Designing a minibinder for a Bacteroidota mannosaminyltransferase

The target is N-acetylglucosaminyldiphosphoundecaprenol N-acetyl-beta-D-mannosaminyltransferase from Bacteroidota.

Target sequence: MTIQILGIQFFKGKTEEVFTFLKNKGGLLTVPAAPALVTIAHDKEYYDALLESDIVIPDSGYMILIWNTFFKSKINKISGLEFINFFVENINKFKDDTFFLVNPSDVDGKINKDFLNSKGLKIEEKDIYTAPFYNGDVRDTKLLTLIEAQKPKWIFINIGGGTQEKLGLFLKHKLSYSPAILCTGAALAFKTGRQVNMPGWVDYIYMGWLLRCISNPKVFIPRYFSGFKLLNMILINKSNKVTVNN

Starting binder: MSPRARELLLEQLMAVFMAEQEGEELGDRAYDLFQAFLDTGDRSEAALEELRRQIRGEWARYAAQ

Folding the sequences together gives this model.
Amino acid sequence: MTIQILGIQFFKGKTEEVFTFLKNKGGLLTVPAAPALVTIAHDKEYYDALLESDIVIPDSGYMILIWNTFFKSKINKISGLEFINFFVENINKFKDDTFFLVNPSDVDGKINKDFLNSKGLKIEEKDIYTAPFYNGDVRDTKLLTLIEAQKPKWIFINIGGGTQEKLGLFLKHKLSYSPAILCTGAALAFKTGRQVNMPGWVDYIYMGWLLRCISNPKVFIPRYFSGFKLLNMILINKSNKVTVNN
Amino acid sequence: MSPRARELLLEQLMAVFMAEQEGEELGDRAYDLFQAFLDTGDRSEAALEELRRQIRGEWARYAAQ
């Protein structure tokens, strides 16, 4: 069961139902963040990946609250962290399945492998792949050949939002079988202290966002513009597909 | 809804957006508070001021870590 926002069918159920579906049928799972959703009007390949996903997880609380505030239908959030925690907490249900990890670096591949193996999986060096820089073209025939030969049941793609969903769609289209392809980003490897130490009153409303923009404009100014743009896109387009401008 | 209430509503929506960019746990807590506010059906200025205080509290807790 889904709810349609910007033409995208967001999953409207429990985390367990997602894993049951993927274990039985395979398919492409994507977890779009709010900043990525802003780009769909001028990134046709990314938008196609979201539209052709078998399951799209409603991970952005911001998107969900816009919808729940301004429209009658309601959708509940499923965070990428909640999704990965369910997988890890239930690892015994997956221990006999085969896995393949696509990573942005050799270091990240080792971290992801070691983490999953610490939870009870048996991921080997042959089951990890360091993706090259794709430079806009995700048609990685080397990766395709490796996966086709091994036929893993679960493929985790953790190479960065946008690119990972395009790669996932490429694999969905080209593989001879239907694995579970999970574009979950860095959720498995989140150990970074991305917390920002800020004065308490500055963080809260006007002064927090302003001081952030002054302190690191390359990061915070685009964030505020993305937020307003996504709000506008949802209010204008509602459930409808967004017109793509190439 | 009053102009002040509309201003508070949009401010808290943006606060949730920024919270989820800061960290998933902070984002989840801010989301939970806002959704609970929506579930009450109360759109008064007073209810929105309370939501603002609650989300601001989560940011303060996060910043103190």

Every structure and effect described here comes from a computed prediction of the interface, not from measurement.

What happens when the binder's leucine 13 goes to glutamine, arginine 56 to tyrosine and tyrosine 62 to serine? Leu13 rests on the target's Leu65 and Phe70, Tyr62 meets its Gln195, and Arg56 has no regular partner. The modelled interaction gets much weaker, and no reliable binding arrangement emerges. Putting a polar amide against a hydrophobic patch may be costly, though any of the three could be responsible.

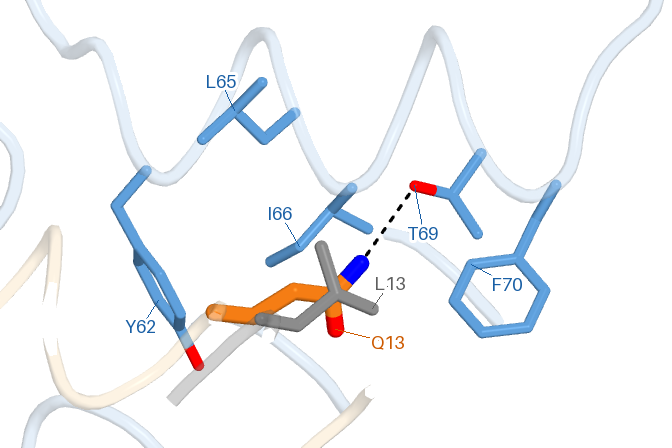
Leucine 13 to glutamine near Leu65 and Phe70, with the old side chain gray, the new one orange and target residues blue. These views use one predicted model apiece and draw its polar contacts as dashes; the discussion ignores those that don't recur across predictions.

How about phenylalanine 17 to valine with arginine 52 to tryptophan? Phe17 sits among the target's Ala34, Tyr62, Arg223, Ser226 and Gly227, while Arg52 only grazes Ile205 and Tyr206. This pair greatly weakens the modelled interaction, leaving the binder's placement uncertain. Valine is probably too short to fill the ring's pocket, although the tryptophan may also interfere.

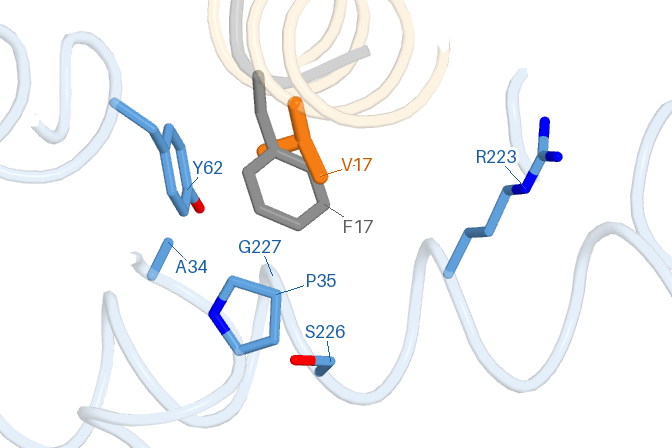
Phenylalanine 17 to valine beside the target's Ala34, Tyr62 and Arg223.

What does tyrosine 31 to glutamine do alone? This second-helix ring lies across the target's Gly61, Ile64, Leu65 and Lys77 and hydrogen-bonds to the Lys77 backbone. The modelled interaction becomes far weaker. Glutamine keeps three of those neighbors but loses Ile64 and the hydrogen bond, suggesting that this surface favors a broad aromatic side chain.

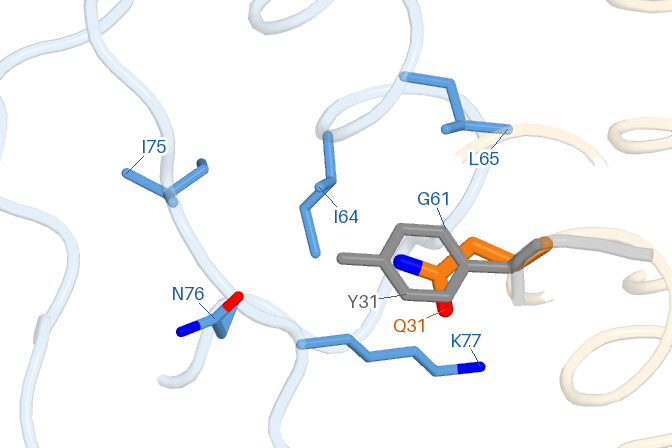
Tyrosine 31 to glutamine among the target's Gly61, Ile64, Leu65 and Lys77.

What follows from valine 16 to glutamate, phenylalanine 17 to histidine and glutamate 20 to tyrosine? Val16 touches the target's Leu65, Phe17 fills its pocket, and Glu20 hydrogen-bonds to the target's Ser60 and the backbone of Gly61 and Tyr62. The result is a much weaker modelled interaction. Glu16 and His17 form new hydrogen bonds, but Tyr20 merely brushes the target's Asp59. The new bonds apparently cannot make up for the lost packing and glutamate network.

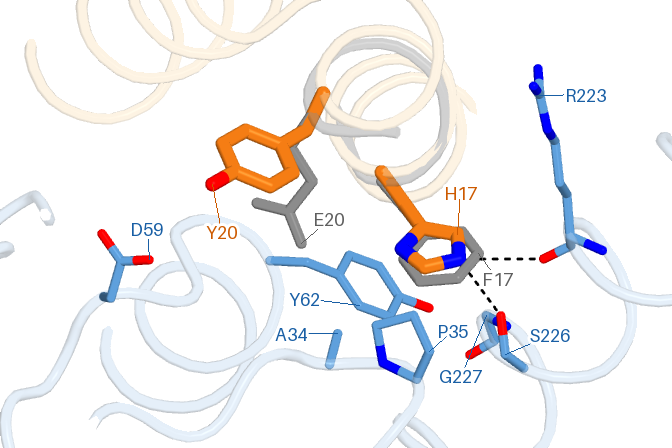
Phenylalanine 17 to histidine and glutamate 20 to tyrosine near the target's Asp59, Tyr62 and Ser226.

What about glutamate 20 to lysine with glutamine 35 to alanine? Glu20 holds the target's Ser60 to Tyr62 stretch, and Gln35 hydrogen-bonds to its Asn68. The modelled interaction weakens sharply, with no dependable placement. Lysine cannot accept hydrogen bonds from backbone amides as a carboxylate can, and alanine's side chain forms none, so both may contribute.

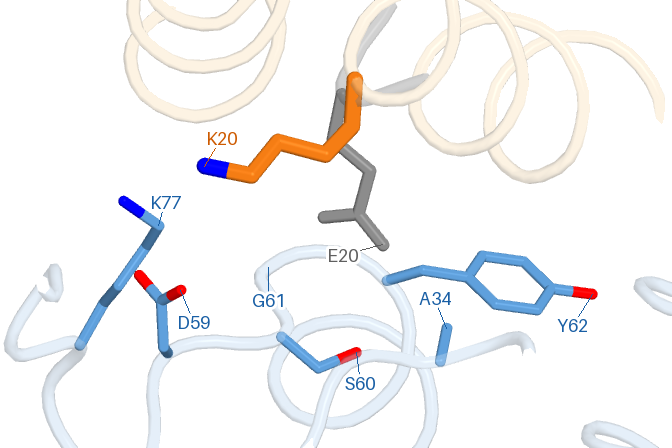
Glutamate 20 to lysine beside the target's Ser60, Gly61 and Tyr62.

How do aspartate 28 to glutamate and tyrosine 31 to alanine fare? Asp28 forms a salt bridge with the target's Lys77, which Tyr31 also contacts. The modelled interaction is far weaker. Glu28 trades the bridge for a hydrogen bond to the target's Ser79, and Ala31 hardly reaches Gly61 and Leu65. Both holds on Lys77 are gone, and the missing ring probably matters, as it did with glutamine.

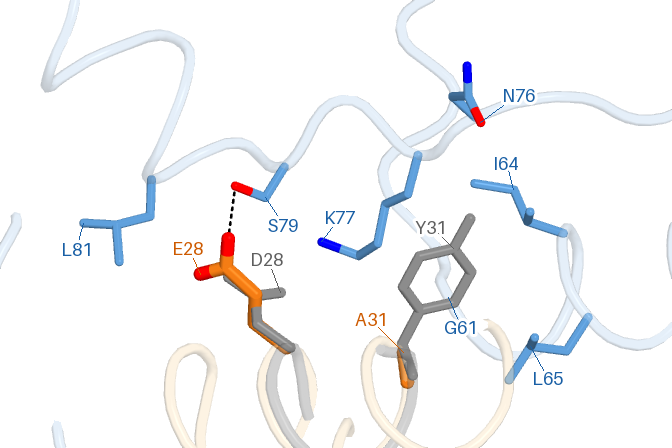
Tyrosine 31 to alanine and aspartate 28 to glutamate around the target's Leu65, Lys77 and Ser79.

What comes of phenylalanine 34 to methionine and alanine 60 to valine? Phe34 leans on the target's Leu65, and Ala60 makes no lasting contact. The modelled interaction gets weaker. Met34 still meets Leu65 and Val60 stays clear of the target, so the contacts here do not explain the drop.

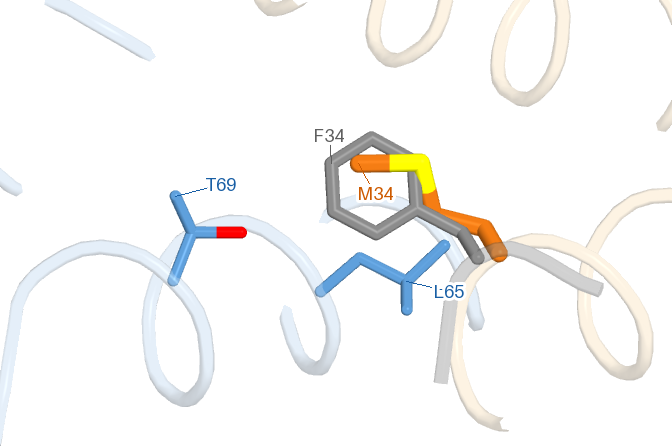
Phenylalanine 34 to methionine near the target's Leu65 and Thr69.

What if glutamate 20 goes to serine and aspartate 28 to glutamate? The original acids engage the target's Ser60 to Tyr62 stretch and Lys77, respectively. A large loss in modelled interaction follows, and the binder finds no convincing position. Serine likely falls short of glutamate's partners, but Glu28 could share the blame.

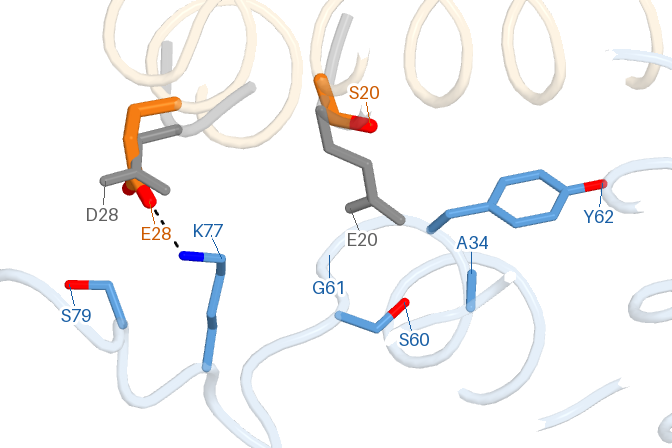
Glutamate 20 to serine and aspartate 28 to glutamate near the target's Ser60 and Lys77.

What do arginine 56 to glutamine and tryptophan 59 to tyrosine do on the third helix? Arg56 lacks a regular partner, and Trp59 rests on the target's Tyr204. The modelled interaction gets stronger, and this design becomes the incumbent, the best so far and the base for further steps. Gln56 meets the target's Tyr206, Tyr59 lies against Trp201 and Ile205, and the binder's Ala63 reaches the target's Val202. Together they seem to seat the helix better on this hydrophobic stretch.

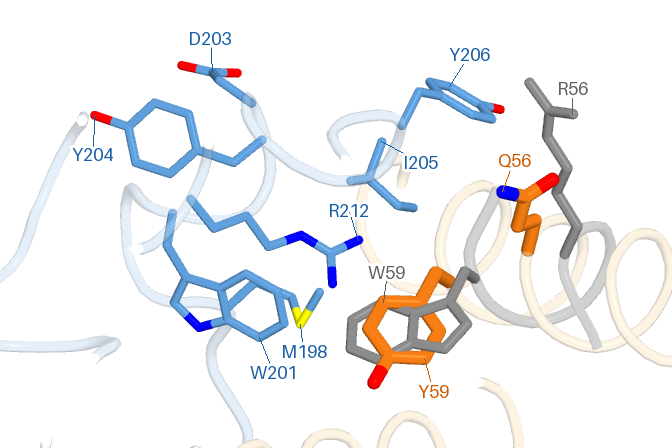
Tryptophan 59 to tyrosine and arginine 56 to glutamine by the target's Trp201, Ile205 and Tyr206.

What about glutamate 24 to tyrosine? Glu24 hydrogen-bonds to the target's Ser79 and Leu81 backbone and sits near its Asp59. This replacement strengthens the modelled interaction and joins the incumbent. Tyr24 contacts the target's Ser79, Gly80, Leu81, Ala187 and Phe190. It probably helps both by removing repulsion between two acids and by covering a largely nonpolar surface.

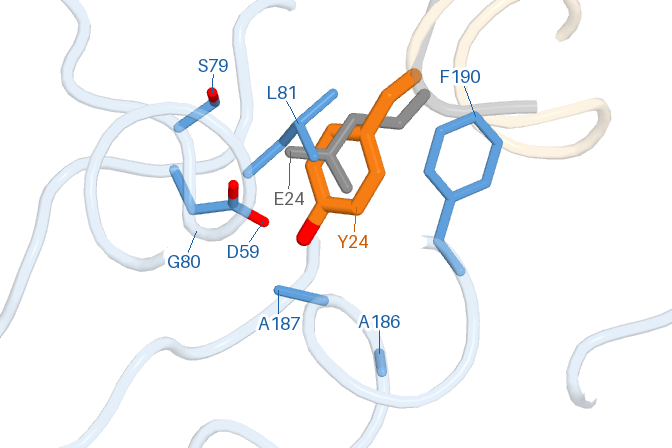
Glutamate 24 to tyrosine among the target's Asp59, Leu81, Ala187 and Phe190.

Does glutamine 21 to glutamate make a difference? Gln21 touches the target's Pro35 and Arg223. The modelled interaction is essentially unchanged, so the incumbent stays. Glu21 keeps Pro35 but forms no salt bridge with Arg223, perhaps because the binder's Glu22 already pairs with it.

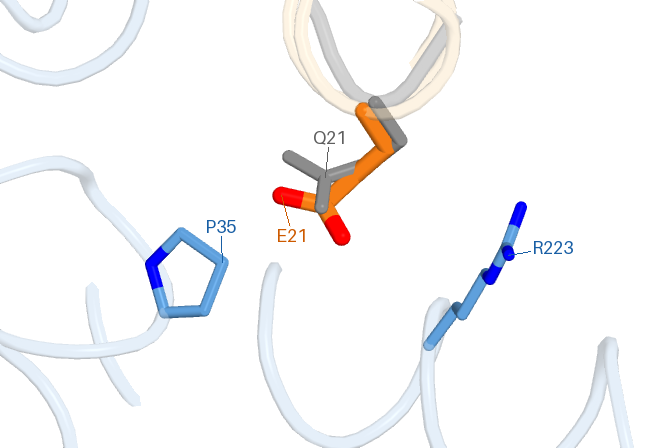
Glutamine 21 to glutamate beside the target's Pro35 and Arg223.

And the binder's tyrosine 62 to phenylalanine? In the incumbent, this ring touches the target's Val202. The modelled interaction holds level, and the replacement is not kept. Phe62 makes the same contact, so the hydroxyl appears to add little.

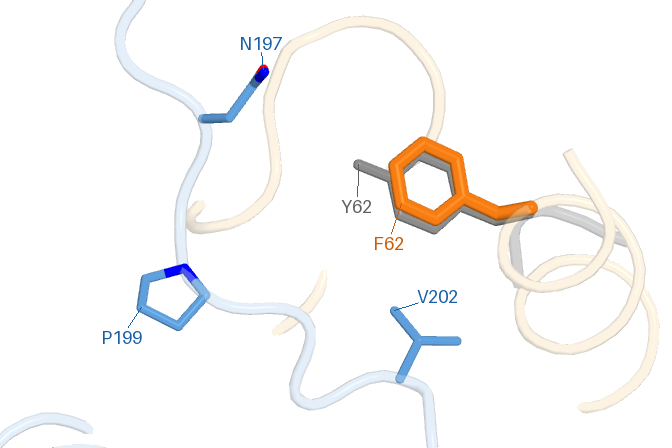
Binder tyrosine 62 to phenylalanine near the target's Val202.

How do glutamate 20 to leucine, tyrosine 31 to phenylalanine and tyrosine 59 to tryptophan combine? Glu20 bonds to the target's Ser60 to Tyr62 stretch, Tyr31 covers its Ile64 and Leu65, and Tyr59 meets Trp201 and Ile205. The modelled interaction gets much weaker. Phe31 keeps the tyrosine's packing, but Leu20 makes no hydrogen bonds and Trp59 loses steady contact, making those two the likelier causes.

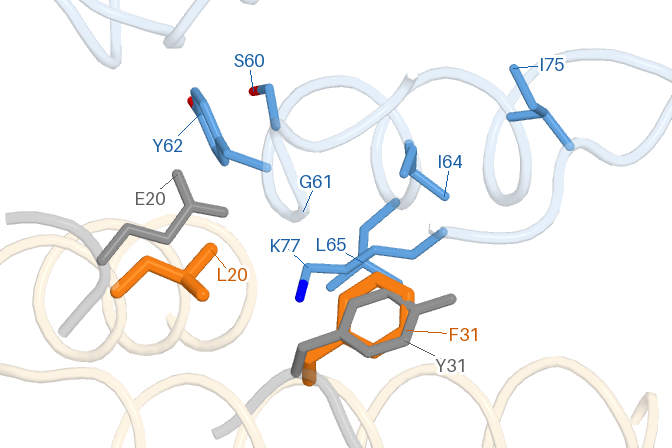
Tyrosine 31 to phenylalanine and glutamate 20 to leucine near the target's Ser60, Gly61 and Leu65.

What if leucine 13 to methionine accompanies glutamate 20 to leucine? Leu13 touches the target's Leu65, Ile66 and Phe70, while Glu20 supplies its hydrogen bonds around Ser60. The pair leaves the modelled interaction far weaker. Met13 exchanges the target's Leu65 for Thr69, and Leu20 only leans on Gly61 and Tyr62. The binder's Phe17 also loses some contacts, hinting at a shift of the first helix.

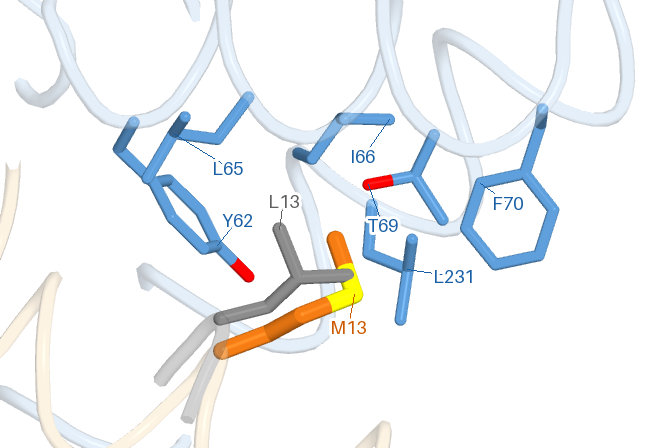
Leucine 13 to methionine near the target's Leu65, Ile66, Thr69 and Phe70.

What do glutamine 12 to methionine and glutamate 22 to glutamine bring? Gln12 has no consistent partner, while Glu22 hydrogen-bonds to the target's Trp201 and forms a salt bridge with Arg223. The modelled interaction stays about the same, as does the incumbent. Met12 finds no partner either, and Gln22 rests on the target's Trp201 and Val202, which may offset the lost bridge.

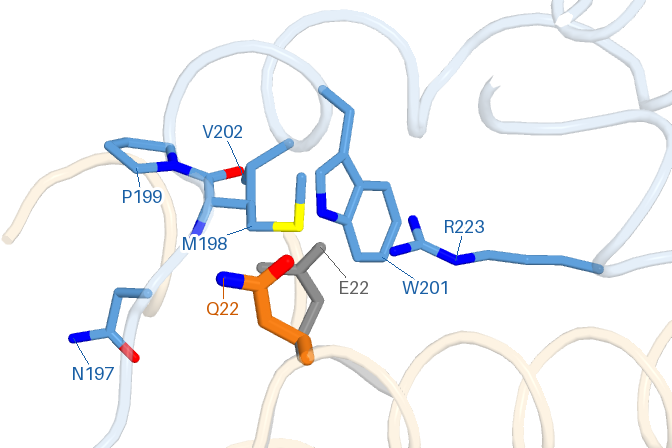
Glutamate 22 to glutamine beside the target's Trp201, Val202 and Arg223.

What happens with glutamine 21 to glutamate, glutamate 22 to glutamine and glycine 23 to aspartate together? Gln21 touches the target's Pro35 and Arg223, Glu22 engages Trp201 and Arg223, and Gly23, in the binder's loop, skims the target's Asn197. The modelled interaction grows stronger, and all three enter the incumbent. Glu21 takes over the Arg223 bridge, Gln22 hydrogen-bonds to the target's Met198 backbone, and Asp23 meets its Phe190. The first two made little difference in separate steps, so the gain may come from their pairing, from Asp23, or both.

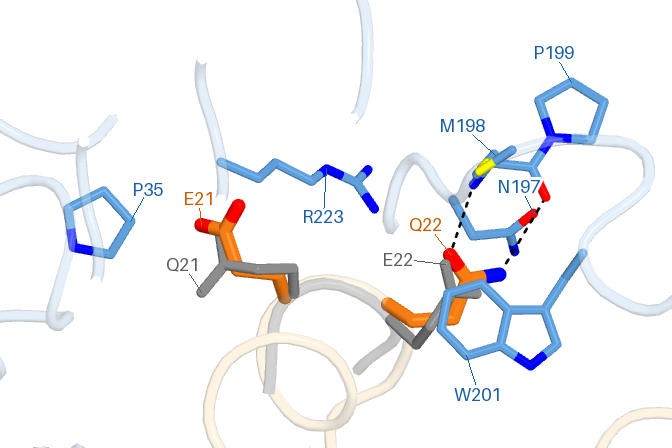
Glutamate 22 to glutamine and glutamine 21 to glutamate near the target's Met198, Trp201 and Arg223.

What about leucine 9 to arginine, glutamate 20 to serine and aspartate 23 to glutamate? Leu9 touches the target's Thr69, Glu20 bonds around its Ser60, and Asp23 meets Phe190. The modelled interaction is much weaker. Arg9 and Glu23 keep those partners, with Arg9 adding the target's Phe70, but Ser20 no longer holds any contact. Losing glutamate's hydrogen bonds is the likeliest explanation.

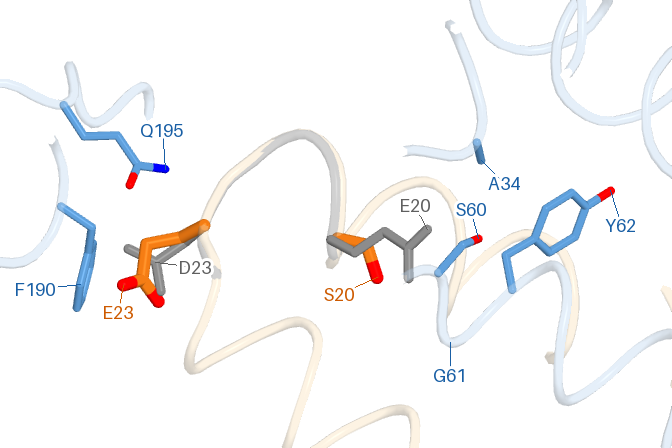
Glutamate 20 to serine and aspartate 23 to glutamate near the target's Ser60 and Phe190.

The best design overall is the incumbent carrying Glu21, Gln22, Asp23, Tyr24, Gln56 and Tyr59. Its modelled interaction is far stronger than the starting binder's, and the interface is confidently predicted.

Final binder: MSPRARELLLEQLMAVFMAEEQDYELGDRAYDLFQAFLDTGDRSEAALEELRRQIQGEYARYAAQ

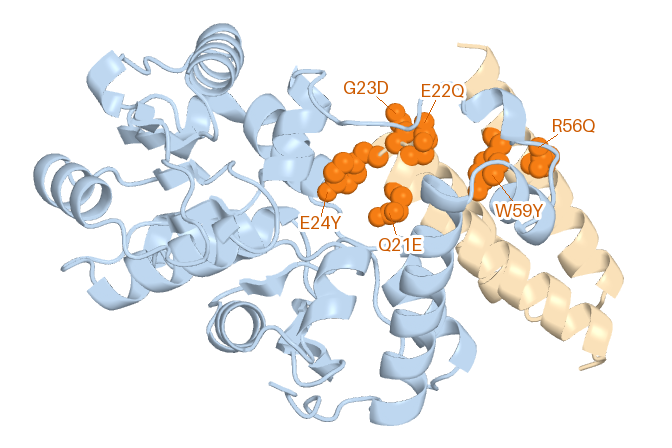
The final complex, with the target pale blue, the binder pale orange and side chains that differ from the start as orange spheres.

The predictions favor aromatic rings at three binder positions: Phe17 in the pocket by the target's Tyr62 and Gly227, Tyr31 across its Ile64 and Leu65, and Tyr24 over its Leu81 and Phe190. Leu13 and Phe34 add hydrophobic cover around the target's Leu65. On the third helix, Tyr59 paired with Gln56 suits the target's Trp201 to Tyr206 stretch, and either tyrosine or phenylalanine serves at binder position 62.

Among polar contacts, they favor Glu20 against the target's Ser60 and adjoining backbone, Asp28 facing its Lys77, and the Glu21, Gln22 and Asp23 trio bridging to its Arg223 and reaching Met198 and Phe190. They disfavor small or nonaromatic polar side chains at binder position 31, shrinking Phe17, and an acid at 24 beside the target's Asp59. Glu20 is never replaced alone, but every design lacking it is predicted to bind far more weakly.